This site poses a problem of mixed chemistry: a binder must cover nonpolar side chains on a set of strands and a neighboring loop, while accommodating the lysine, arginine and acidic residues among them. The target is a bacterial DUF3598 domain-containing protein, and the binder is a 92-residue minibinder.

Target sequence: MTSLRERLGSVTGVWEGVYTHLTPAGAVLETYGSRQETRLEGDHWYERIIYRRPETEPQMLDFRARFDSDDDLVFGSADFQGRARLVDGRFLLFTYRWTAEPGVEVVELITFARDDYKSRLWKTFRDGRLEQVTVVEEHRVPGGVPEVWH

Starting binder: DEDYEEEIQDIVADLIQIINSADIPEDLTKKDKATLKDIARDLLEFLEDNGDDNEELIDAAQELLDALEEDPPDNSDIYIQLVDLIARLVSQ

Structure prediction before any mutation:
Amino acid sequence: MTSLRERLGSVTGVWEGVYTHLTPAGAVLETYGSRQETRLEGDHWYERIIYRRPETEPQMLDFRARFDSDDDLVFGSADFQGRARLVDGRFLLFTYRWTAEPGVEVVELITFARDDYKSRLWKTFRDGRLEQVTVVEEHRVPGGVPEVWH
Amino acid sequence: DEDYEEEIQDIVADLIQIINSADIPEDLTKKDKATLKDIARDLLEFLEDNGDDNEELIDAAQELLDALEEDPPDNSDIYIQLVDLIARLVSQ
């Protein structure tokens, strides 16, 4: 049985993809490109995401998490709190919130269809009401090396 | 091609309705799976008639239908193919 640590270790590296934000009814709100860099060092997960919207400078966000166990990853910064676990050994279920956005919660499922392709679906809730659906597709960059940062 | 894009958007809307009621694979009902079969078959027919040079989208739709037709069906396989199909449809 694959642990969350083992699954996340298998998907480290560099990924490029497309984010699409949708209304709850499925109408497209926005589409833009992305780059994701992920590393696992000991008990620490490091993730950098670069959002590439066509008419703005790229926006970069860095995320840090720590394994509480082989099956439990926790993001616990002052600004961002979340937790990830594996469902059925096959899906990463990631729930999170931002401190600056009280009442907003996100539930994200990540699928790992192939070694070089993953997709993500997130539901954004405001005060318990579904406000937005986001779909992400990502392809592994062959030979990609994440930038080291701490 | 406005008619093509409109049909793709309608299919996305239908798939999103199912995803919105099914947070994890275990939430997929027998009715959801029957609806997904109908959608996948309709999409394949549409792509054959209008977009048969999009091999990756055709393959994604066929993979969803294949997962739905397994005996016994595996909700996790279905959910993987469903999310992947949605992702490909919206990224056109």

All structures and binding effects here are inferred by computation, not observed in experiments. Each mutant carries one binder substitution and is compared with the baseline, the best design up to that point.

## Mutant 1: E26S

Problem: What does E26S do by removing a negative charge from a binder loop?

Solution: It is predicted to be neutral and is not kept. E26 lies near the like-charged target D88, whereas serine makes no steady target contact. Binder V90 also gains packing on target L22. The apparent repulsion probably costs little.

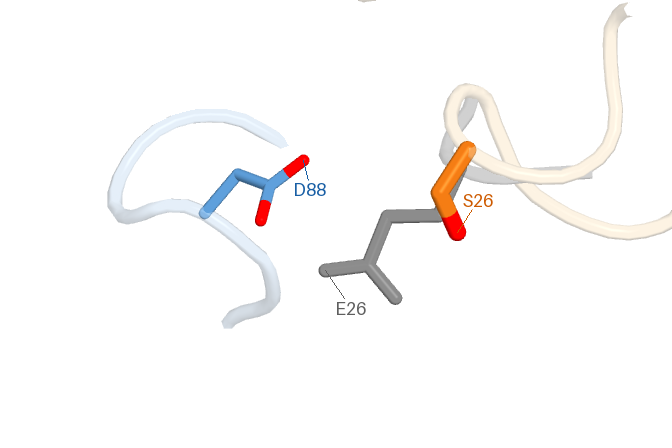
E26S beside target D88, with the old side chain gray, the new one orange and target residues blue. Throughout, dashed lines are the polar contacts of just the one model drawn; the text follows the consensus of the predictions, so the two can differ.

## Mutant 2: S76P

Problem: How does S76P, which puts a rigid ring in helix 4, fare?

Solution: Predicted affinity is about unchanged, so serine stays. S76 hydrogen-bonds to target D88 and packs against target R90 and F91, while proline only grazes them. Serine's contacts seem dispensable, or their loss is offset in some unseen way.

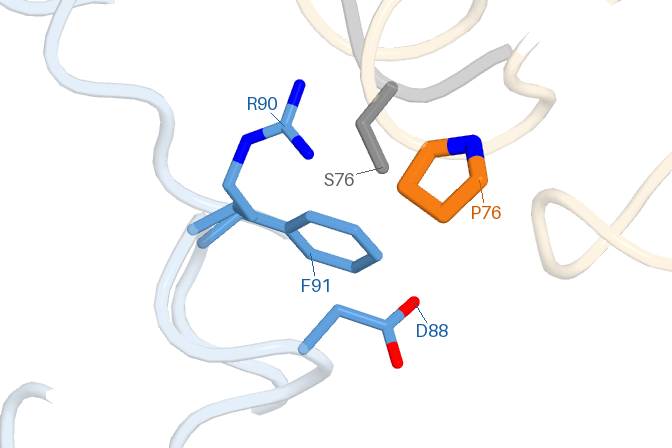
S76P with target D88, R90 and F91.

## Mutant 3: D23A

Problem: What follows when D23A trims a loop aspartate to alanine?

Solution: The mutant is predicted to bind worse and is dropped. D23 forms a salt bridge with target K123. Alanine has no charge to offer and merely brushes target L109 and K123, so the lost ion pair is the likely cause.

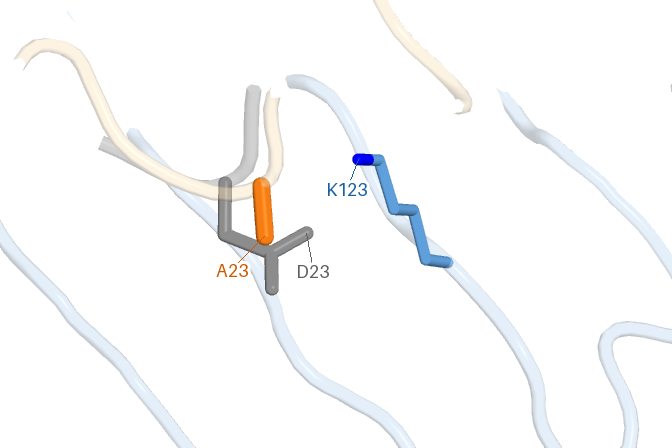
D23A with target K123.

## Mutant 4: S76D

Problem: What is the effect of S76D, which adds a negative charge to helix 4?

Solution: It is predicted to be beneficial and becomes the baseline. Aspartate gives up serine's hydrogen bond to target D88, but packs against target D88, R90 and F91 and forms a salt bridge with that arginine. Binder V90 also gains packing on target L22. The ion pair, which neither serine nor proline can make, plausibly outweighs the like charge of D88.

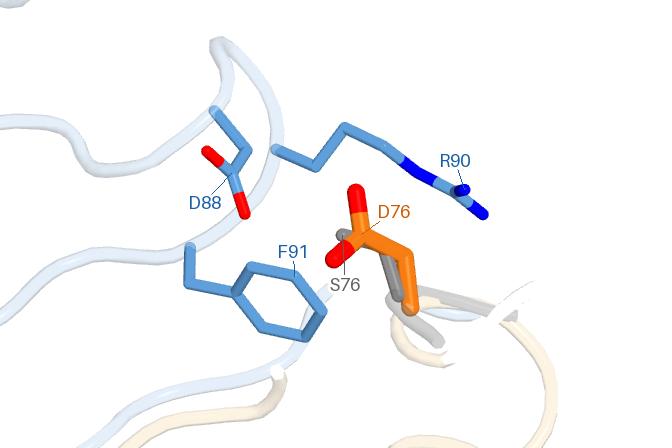
S76D with target D88, R90 and F91.

## Mutant 5: I19L

Problem: Does it matter that I19L moves a side-chain branch in helix 1?

Solution: Predicted affinity falls, and isoleucine is retained. Both residues pack against target L121 and hydrogen-bond through the backbone to target K123. Elsewhere, binder A22 gains a backbone bond to K123, but binder Q9 loses its bond to the target G26 backbone and binder V90 leaves target L22. Leucine's shape may shift how the binder sits.

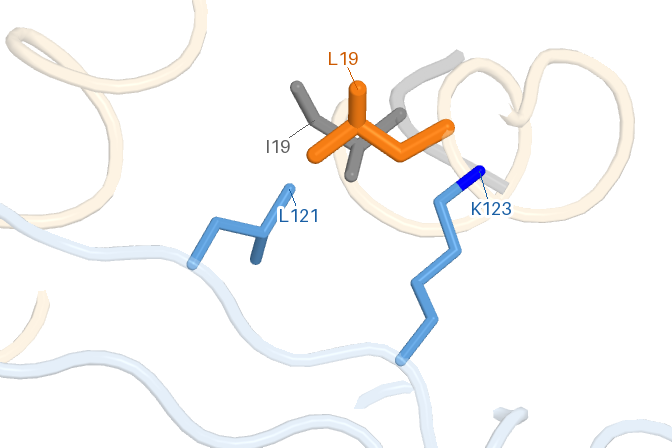
I19L with target L121 and K123.

## Mutant 6: A13V

Problem: What happens when A13V adds bulk to helix 1?

Solution: This mutant underperforms in silico and is set aside. Alanine lightly touches target A25, and valine just reaches target G26 as well, but binder I16 and V90 both lose their packing on target L22. The branched side chain may nudge the helix out of position.

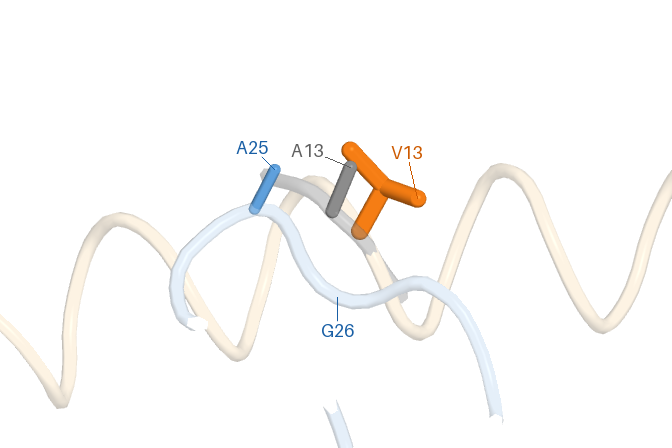
A13V with target A25 and G26.

## Mutant 7: I16L

Problem: How does I16L, an exchange of isomers in helix 1, compare?

Solution: The predicted effect is negligible, and the baseline stands. Isoleucine packs against target L22 and G26, while leucine skims target L22 through G26 and V133. Binder I24 gains packing on target V87, whereas binder Q17 loses a hydrogen bond to target P24 and binder V83 leaves target L121. These changes may roughly cancel.

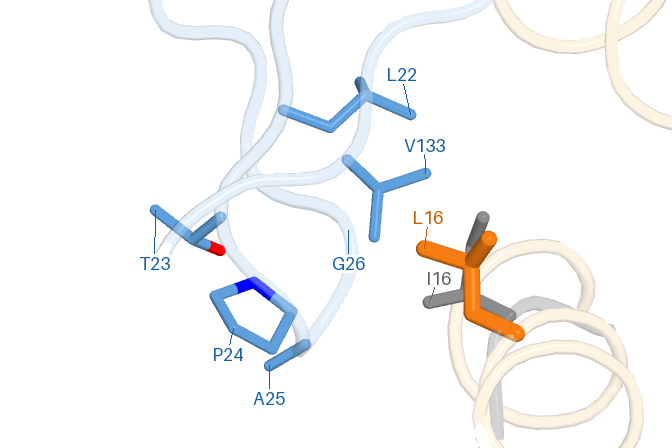
I16L with target L22, T23, P24, A25, G26 and V133.

## Mutant 8: D23E

Problem: What comes of D23E, which keeps the loop's charge on a longer side chain?

Solution: It is predicted to be deleterious, so aspartate remains. Glutamate loses the salt bridge with target K123 and, like alanine, makes only glancing contact with target L109 and K123. Together the variants suggest that this position needs both charge and the proper reach.

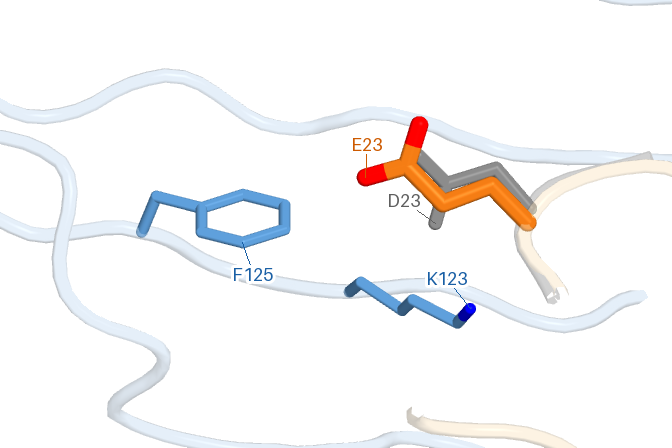
D23E with target K123 and F125.

## Mutant 9: A22V

Problem: How does the binder respond to A22V, a larger nonpolar residue in the loop after helix 1?

Solution: Predicted affinity rises sharply, making this the baseline. Alanine hardly meets target K123, but valine's backbone hydrogen-bonds to it. Binder Q9 now packs against target G26 and A27, and binder V12 against G26. In exchange, binder Q9 and Q17 lose hydrogen bonds to that target loop, and binder I16 leaves G26. Valine's branching may restrict the backbone and reseat helix 1. The new bond alone is probably insufficient, since it also appears with I19L.

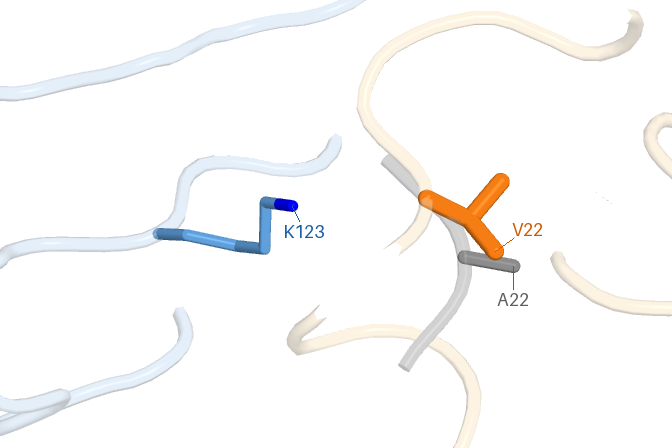
A22V with target K123.

## Mutant 10: P25A

Problem: What does P25A do by replacing a loop proline?

Solution: The mutant is predicted to bind far worse and is discarded. Proline packs against target F91 and L109, while alanine has no lasting contact. Binder Q9 and V12 also lose their packing on the target loop, and gains elsewhere, including a salt bridge from binder D74 to target R90, do not compensate. The ring probably supplies both nonpolar surface and stiffness.

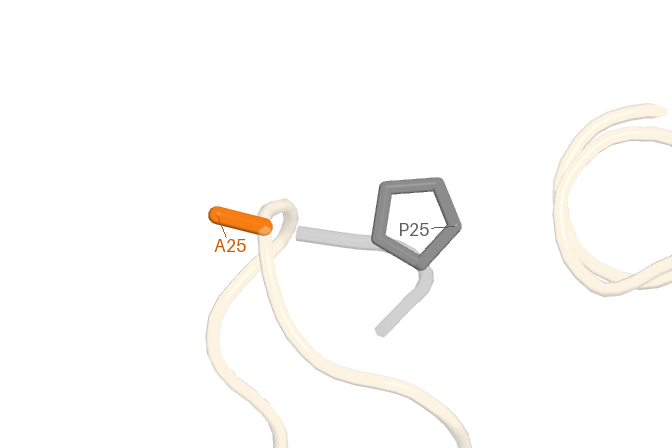
P25A, with the old binder superimposed on the new pose.

## Mutant 11: I86V

Problem: What is the result of I86V, which shortens a side chain in helix 4?

Solution: The predicted effect is negative, and isoleucine stays. It lightly touches target L121 and V135, whereas valine reaches only V135. Binder Q9 and A13 lose packing on the target loop, though binder I16 gains some and binder Q9 and N20 regain hydrogen bonds there. The faint local contacts do not clearly explain the outcome.

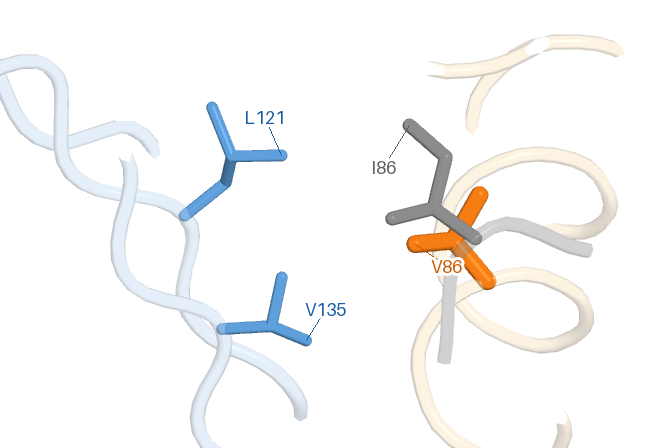
I86V with target L121 and V135.

## Mutant 12: I19Q

Problem: How does I19Q, which brings a polar amide into helix 1, perform?

Solution: Predicted affinity falls steeply, and the mutant is dropped. Glutamine keeps isoleucine's packing on target L121 and backbone bond to target K123, and also packs against that lysine. Binder D84 gains a hydrogen bond to target S119, but binder Q9 and V12 lose their loop packing. Since leucine also underperforms, isoleucine's shape probably matters along with its nonpolar character.

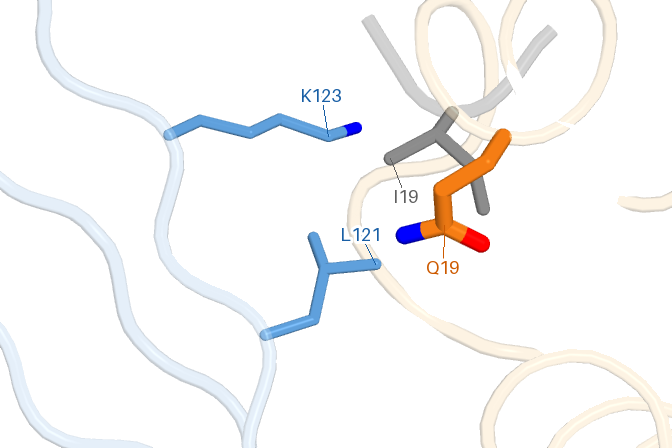
I19Q with target L121 and K123.

## Mutant 13: V22E

Problem: What happens when V22E places an acid in the binder loop?

Solution: It is predicted to be strongly deleterious, so valine is kept. Valine's backbone bond to target K123 disappears, and glutamate only grazes the lysine, without a salt bridge. Binder Q9 and V12 again lose their loop packing. Like alanine, glutamate lacks valine's branch near the backbone, which may be what shapes this loop.

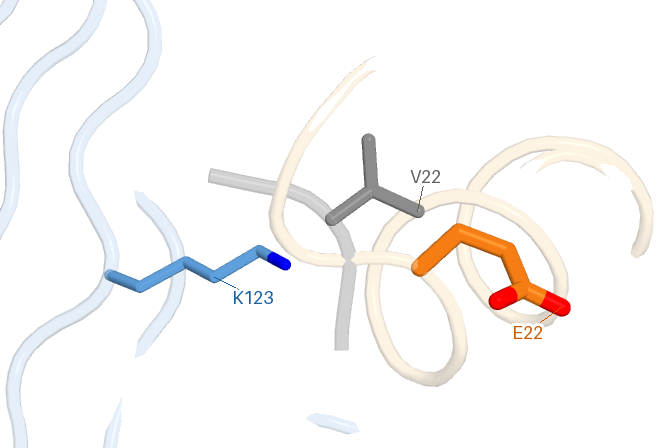
V22E with target K123.

## Mutant 14: V12T

Problem: Does V12T, which trades a methyl for a hydroxyl in helix 1, make a difference?

Solution: The mutant is predicted to bind about as well, and is not adopted. Threonine packs against target G26 just as valine does. Their similar shapes suggest that fit counts for more than polarity here.

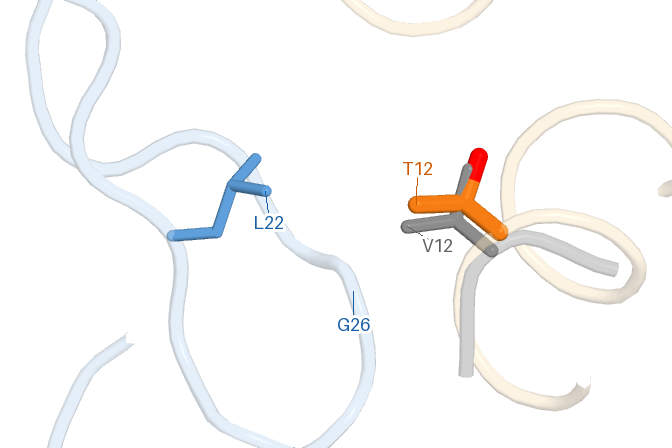
V12T with target L22 and G26.

## Mutant 15: N20M

Problem: What does N20M do by exchanging an amide in helix 1 for a flexible thioether?

Solution: It outperforms the baseline in silico and is carried forward. Both residues pack against target L130 and hydrogen-bond through the backbone to target K123. Binder Q9 gains a hydrogen bond to the target A25 backbone. Methionine may suit the leucine surface better, though the largely unchanged contacts leave that uncertain.

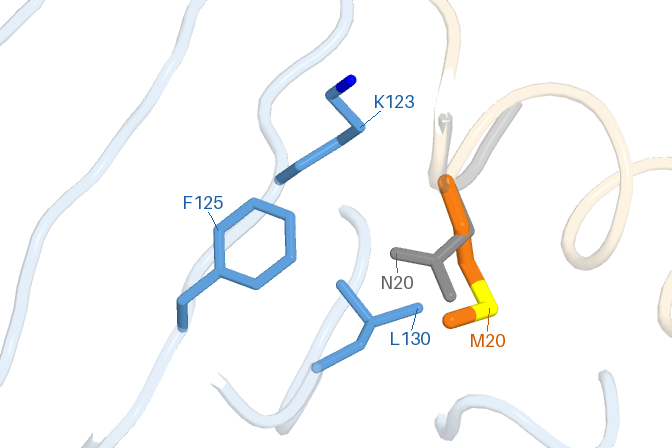
N20M with target K123, F125 and L130.

## What the target asks of a binder

The best design combines S76D, A22V and N20M. It is predicted to bind far better than the start, with a confidently modelled interface.

Final binder: DEDYEEEIQDIVADLIQIIMSVDIPEDLTKKDKATLKDIARDLLEFLEDNGDDNEELIDAAQELLDALEEDPPDNDDIYIQLVDLIARLVSQ

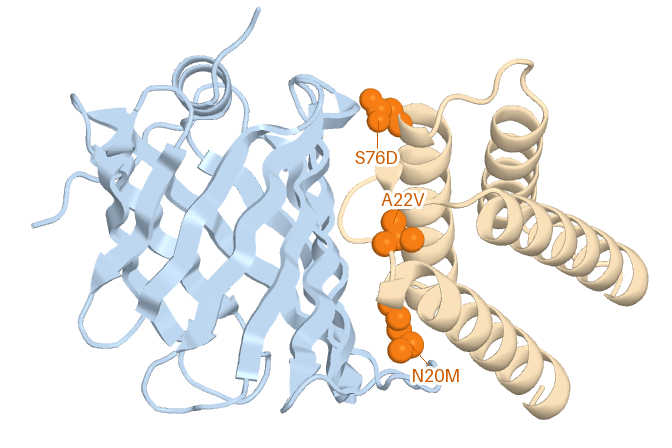
The final complex, with the target pale blue, the binder pale orange and side chains that differ from the start as orange spheres.

The predictions favor a binder that surrounds target K123 with backbone hydrogen bonds from positions 19, 20 and 22 and a salt bridge from aspartate at 23. They prefer isoleucine at 19 against target L121, methionine at 20 against target L130, valine at 22, and proline at 25 against target F91 and L109.

Along the target loop, small alanine is favored at binder position 13, while 12 accepts valine or threonine and 16 accepts isoleucine or leucine. In helix 4, aspartate at 76 pairs with target R90, and isoleucine is preferred at 86. Binder D77 also pairs with R90, and binder Y79 and I80 cover target F91, though no substitution tests them.

The predictions argue most strongly against glutamine at 19, glutamate at 22 and alanine at 25. They also discourage assuming that conservative substitutions are harmless, as I19L, D23E and I86V each lower predicted affinity.